Target, the Secretin/TonB short N-terminal domain-containing protein from Saccharibacter: MSLRFIPMIVLIGMSMLAPSAAHAVCSLNQTLPYHYPAQRMDETLQDFAHHSGCFVQISPDALKDHQTASLHGRYRPLTALRRLIRHIPNLRAESTEEGLLVREIRHRT

Starting minibinder: QSKIYDKLKYYFGGRNLFGMSPLIEKNPDKILELIKEAEEEGKSKREIRKAIMELLQEEYEKAQQQ

Structure prediction before any mutation:
Amino acid sequence: MSLRFIPMIVLIGMSMLAPSAAHAVCSLNQTLPYHYPAQRMDETLQDFAHHSGCFVQISPDALKDHQTASLHGRYRPLTALRRLIRHIPNLRAESTEEGLLVREIRHRT
Amino acid sequence: QSKIYDKLKYYFGGRNLFGMSPLIEKNPDKILELIKEAEEEGKSKREIRKAIMELLQEEYEKAQQQ
């Protein structure tokens, strides 16, 4: 089998085996792949912040008892965050100078 | 340490800070020292919050380069 040839090239295969998550600073213009099931918001945001390189701030009340929507595809970080919370009324994702913020908006239309 | 989290609660309005906890816990004294120096210089609450975020972003970048 062709696998016999590979031992000599073995593990210098140049990180193709397990590339690290993206290591960019929070760049709002950088498109990244995301693959999340619908799950607890705290679980998603913990991985999202690590993967995107963007810190995420959210109040306890906005975080409590919510699930993020599933997300599959390539998105800019703010777009990805907006899609993760698209089904939750009164939550809004915003960019700040230092990262991302999810805030609860109070209706007074 | 509880002192660091009390300061962070004040400057970030009690918000949860996803992505920051591992960095905060690695270097709590460095963050506290930055806060102390900025307070002594008379920086505003917003300026200090921004300085904390910049430090954490810098530490994140350093961890990724190792």

All structures and outcomes here come from computational prediction, not measurement, and real binding may differ.

## Mutant 1

Q: What does R15L do to the starting binder, the first template?

A: It ranks far lower. The binder's R15 sits in a loop, hydrogen-bonding to target Q57 and lying against target Q57 and I58. The mutant has no reliable placement on the target, perhaps because leucine's side chain cannot form that bond.

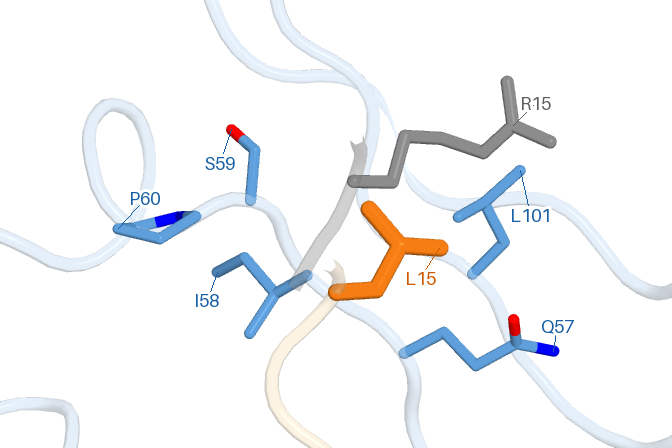
R15L near target Q57, I58 and L101, with the old side chain gray, the new one orange and the target blue. Here and below, any dashes link polar atoms that lie close in one sampled model; only those that persist from model to model count as bonds in the text.

## Mutant 2

Q: How does the binder fare with N16F+F18N?

A: It comes out far behind in the prediction. Both residues lie on a binder strand that pairs with the target's backbone, N16 with I58 and F18 with V56. F18 also rests against hydrophobic target residues, including L45 and L63, which polar asparagine probably suits poorly. The mutant's position is uncertain, and neither replacement can be blamed separately.

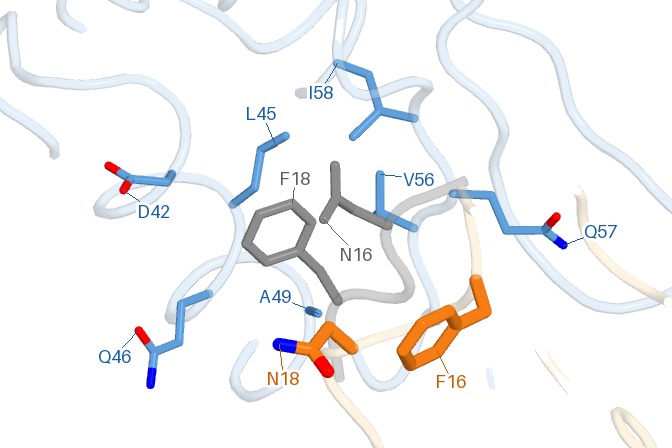
N16F+F18N, overlaid on the template's pose, near target L45, Q46, V56 and I58.

## Mutant 3

Q: What follows from F12L+Q64M?

A: The modelled interface deteriorates sharply. The binder's F12, in its first helix, leans on target Q57, while its Q64, in the last helix, only grazes target H50. No dependable pose emerges. Losing the aromatic ring is a plausible cause, but the two effects cannot be separated.

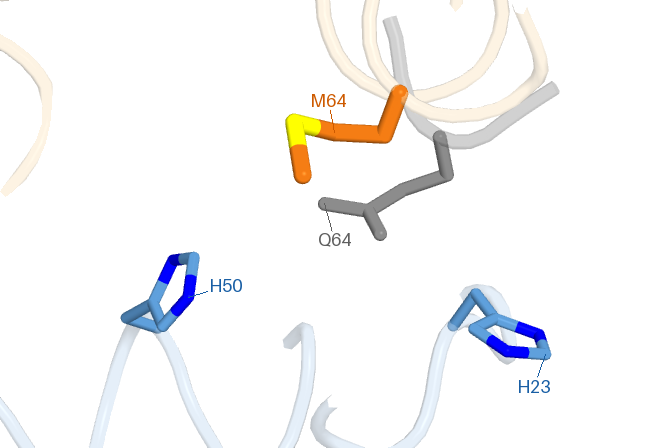
Q64M, overlaid on the template's pose, near target H23 and H50.

## Mutant 4

Q: What is the effect of K50Y in the binder's last helix?

A: Predicted affinity is lower. The binder's K50 has no consistent target contact in this template, yet with tyrosine the complex cannot be placed with confidence. The contacts do not explain the drop.

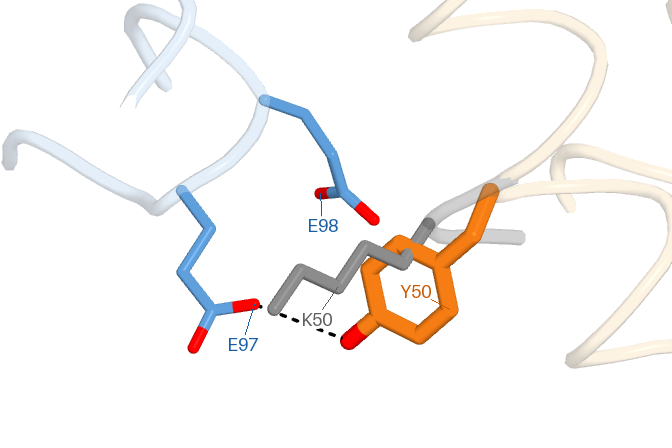
K50Y near target E97 and E98.

## Mutant 5

Q: Where does M20A rank?

A: It ranks higher and becomes the template. Binder position 20, in the second helix, touches target F55 as either methionine or alanine. A methyl group keeps the contact, and may let the binder settle around the ring more easily than a long, flexible side chain does.

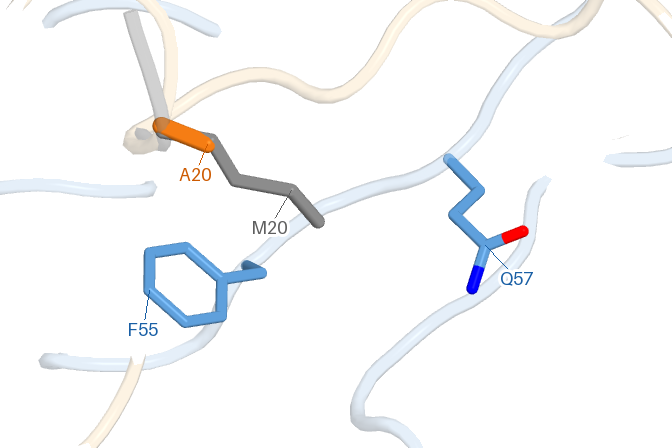
M20A beside target F55 and Q57.

## Mutant 6

Q: What happens with F12W?

A: The modelled interaction gets much weaker. Where the binder's F12 rests on target Q57, tryptophan hardly reaches it. New contacts from binder R15 to target L101 and binder L17 to target F55 do not compensate. The larger ring probably fits this spot less well than phenylalanine.

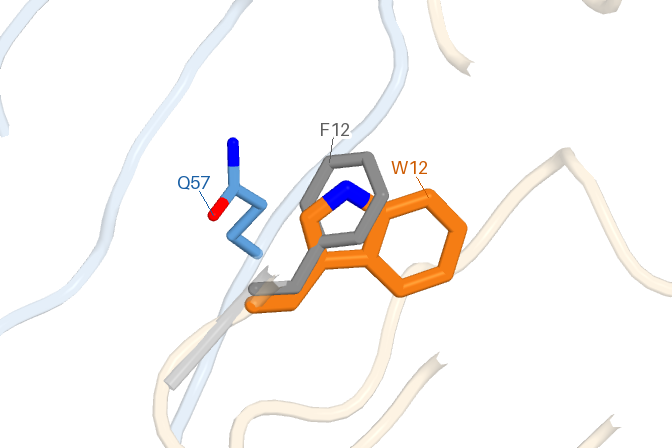
F12W beside target Q57.

## Mutant 7

Q: How does L17Y compare with the template?

A: It falls far behind in the prediction. The binder's L17 lies against target Q57, between the two strand residues that bond to the target's backbone. No trustworthy pose is found with tyrosine, whose bulk might disturb that pairing.

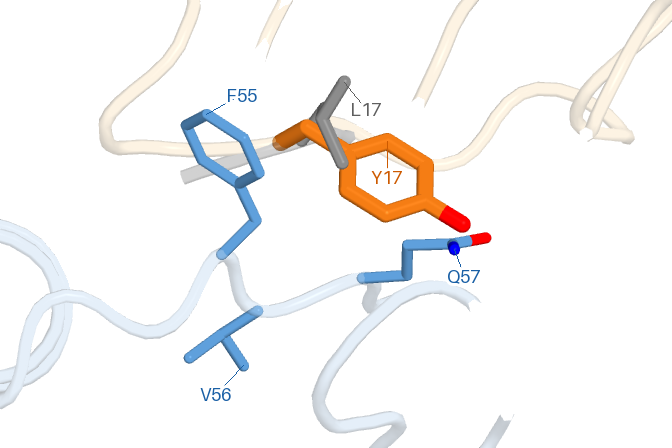
L17Y, overlaid on the template's pose, near target F55, V56 and Q57.

## Mutant 8

Q: What does G19N do, in the loop after the binder's strand?

A: Predicted affinity is much lower. The binder's G19 only brushes target A49 and F55. Asparagine makes fuller contact with F55, as does binder L17, but binder A20 and L23 both lose it. A side chain here seems to displace the second helix from the ring.

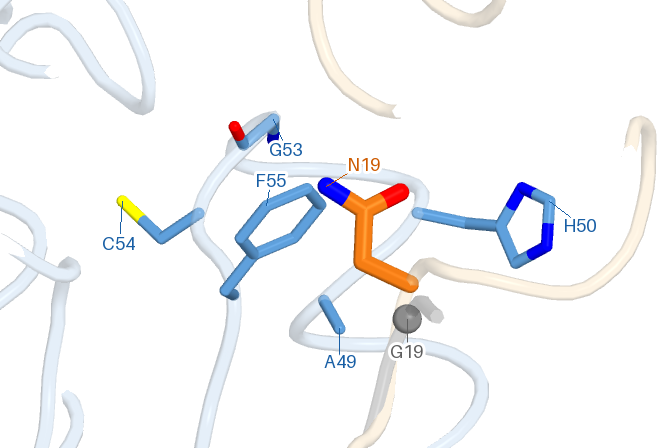
G19N near target A49, G53 and F55.

## Mutant 9

Q: How does the prediction respond to Q57W in the binder's last helix?

A: The modelled interface deteriorates. The binder's Q57 touches target F55, whereas tryptophan also spreads over target V25, C26, G53 and C54, and binder L17 gains contact with F55. The wider footprint does not account for the decline, and shows that more contact need not mean a better fit.

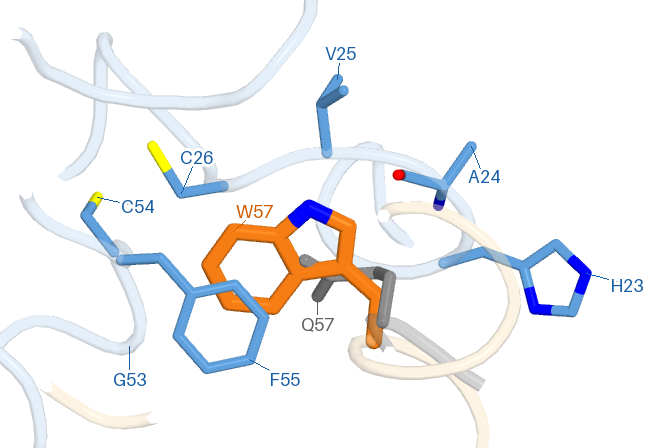
Binder Q57W near target V25, C26, G53, C54 and F55.

## Mutant 10

Q: What comes of F18V+Y60F?

A: The modelled interaction gets stronger, and both replacements enter the template. The binder's V18 keeps the backbone bond to target V56 and contacts with target L45, Q46, V56 and L63, giving up D42 and I58. Valine is hydrophobic and favors strands, which may suit this site.

In the last helix, binder F60 touches target A24 and G53 just as tyrosine does. Binder R15 trades target S59 for L101, and binder N16 gains target P60. Neither replacement can be credited alone.

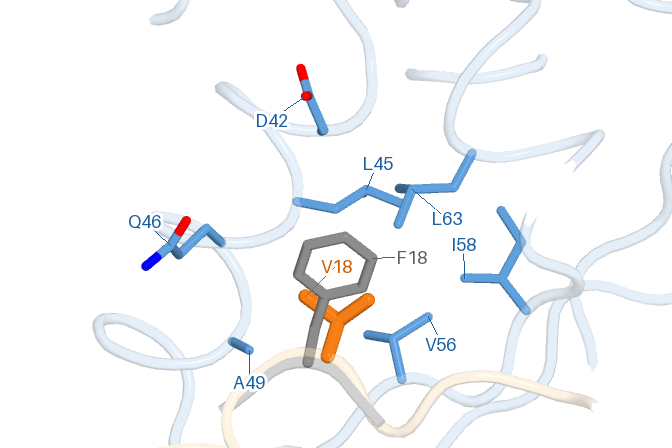
F18V near target L45, Q46, V56 and L63.

## Mutant 11

Q: What does N16I do on the binder's strand?

A: Predicted affinity is about the same, and the template keeps asparagine. Isoleucine preserves the backbone bond to target I58, while side-chain contact shifts from target P60 to I58. The exchange appears roughly even in this template.

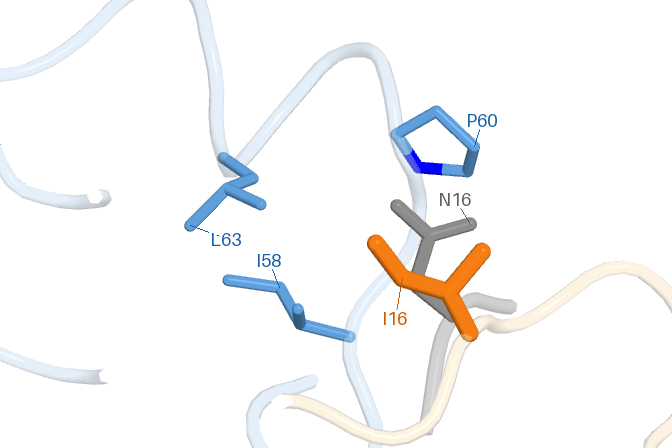
N16I near target I58, P60 and L63.

## Mutant 12

Q: How does A20M fare in the current template?

A: It ranks far lower. The binder's A20 sits against target F55, and restoring methionine leaves the binder without a convincing pose. This agrees with mutant 5 and suggests that space beside the ring is limited.

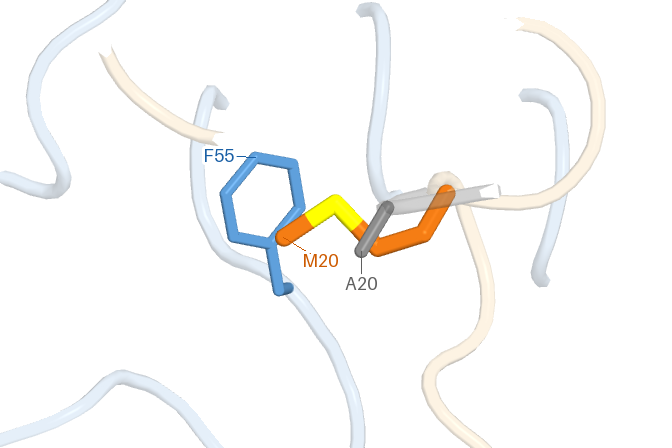
A20M beside target F55.

## Mutant 13

Q: What is the result of R15V+Q57N in the binder?

A: The mutant comes out behind in the prediction. Binder R15 reaches target Q57, I58 and L101, but valine reaches only I58. Binder N57 keeps glutamine's contact with target F55.

Elsewhere, binder F12 leaves target Q57, binder R46 loses its salt bridge to target E97, and binder R49 leaves target E98. Gains include binder L17 on target F55, binder F60 on target V25, and a hydrogen bond from binder Q64 to the backbone of target H50. Shortening residue 15 may be costly, as in mutant 1, though its effect is not isolated.

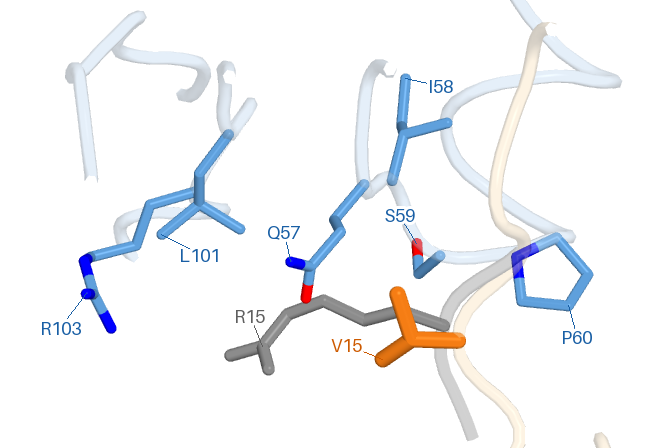
R15V near target Q57, I58 and L101.

## Mutant 14

Q: What happens with K50I?

A: The modelled interface improves, making this the new template. By now the binder's K50 forms a salt bridge with target E97, and isoleucine packs against that residue instead. Binder Q57 gains target V25, while binder R15 loses packing on target Q57 and L101, and binder F60 leaves target A24.

An exposed salt bridge can be worth little. A compact hydrophobic group may fit along the glutamate's carbon chain better than lysine or the bulky tyrosine tried earlier.

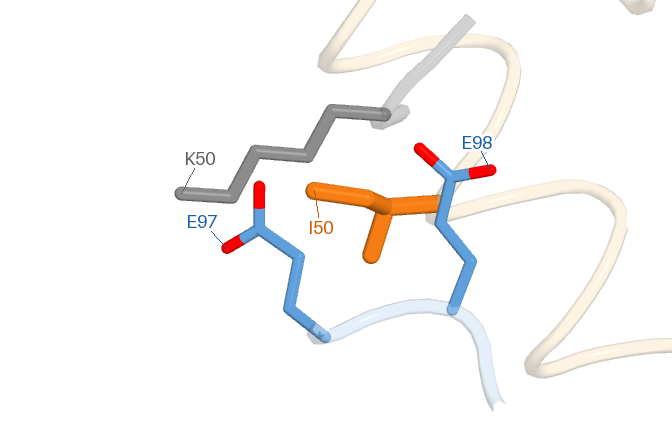
K50I near target E97 and E98.

## Mutant 15

Q: Where does N16I+E39R rank?

A: It ranks lower. The binder's I16 keeps the backbone bond to target I58 but loses target P60. Binder position 39, in the third helix, has no lasting target contact with either charge. Binder R15 regains packing on target Q57 and L101, while binder V18 stops packing on target V56 and binder Q57 leaves target V25. This mutant alone cannot apportion the loss.

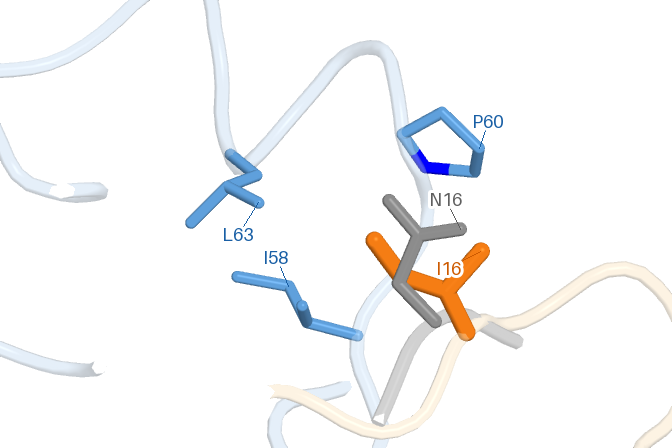
N16I, from N16I+E39R, near target I58, P60 and L63.

## Mutant 16

Q: What does N16I do by itself, now that the template carries I50?

A: The modelled interaction gets weaker. The backbone bond to target I58 survives, but contact with target P60 goes and, unlike in mutant 11, no packing on I58 replaces it. Binder R15 packs on target Q57 and L101 but loses its hydrogen bond to Q57. Binder Q57 loses its bond to the backbone of target G53, while binder I50 gains target E98. The cost of isoleucine seems to depend on the surrounding design, and mutant 15's decline need not involve E39R.

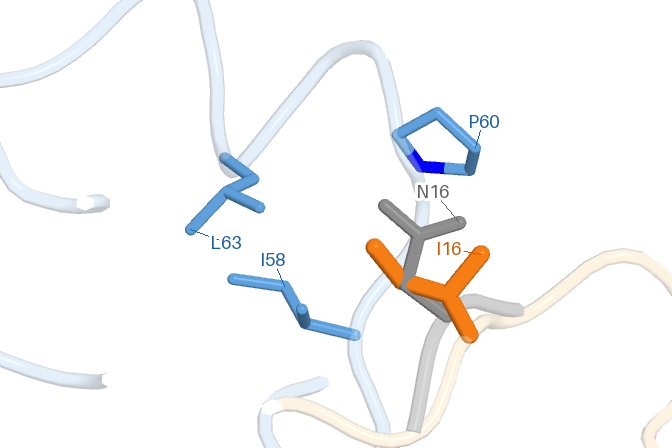
N16I near target I58, P60 and L63.

## The final design

The best design is mutant 14, carrying F18V+M20A+K50I+Y60F. It ranks far higher than the starting binder, and its interface is predicted with confidence.

Final sequence: QSKIYDKLKYYFGGRNLVGASPLIEKNPDKILELIKEAEEEGKSKREIRIAIMELLQEEFEKAQQQ

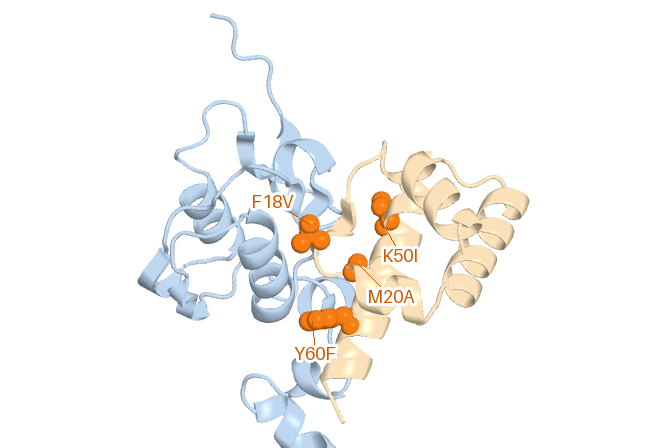
The final complex, with the target pale blue, the binder pale orange and side chains that differ from the start as orange spheres.

## What this target wants

The predictions favor a short binder strand whose backbone pairs with target I58 and V56 through positions 16 and 18. Asparagine is the safer choice at 16, and hydrophobic valine serves at 18, facing target L45 and L63. Around target Q57, they favor keeping the binder's F12, L17 and hydrogen-bonding R15.

Target F55 is best surrounded by the binder's hydrophobic A20, L23, M53, L56 and F60, with position 20 small and glycine at 19. Glutamine at binder position 57 bonds to the backbone of target V25 and G53. Target E97 and E98 pair with binder R46 and R49, respectively, with isoleucine favored at binder position 50.

The predictions mainly warn against added bulk, namely tryptophan at binder position 12 or 57, tyrosine at 17 or 50, asparagine at 19 and methionine at 20. They also disfavor trading the binder's R15 for a short hydrophobic side chain.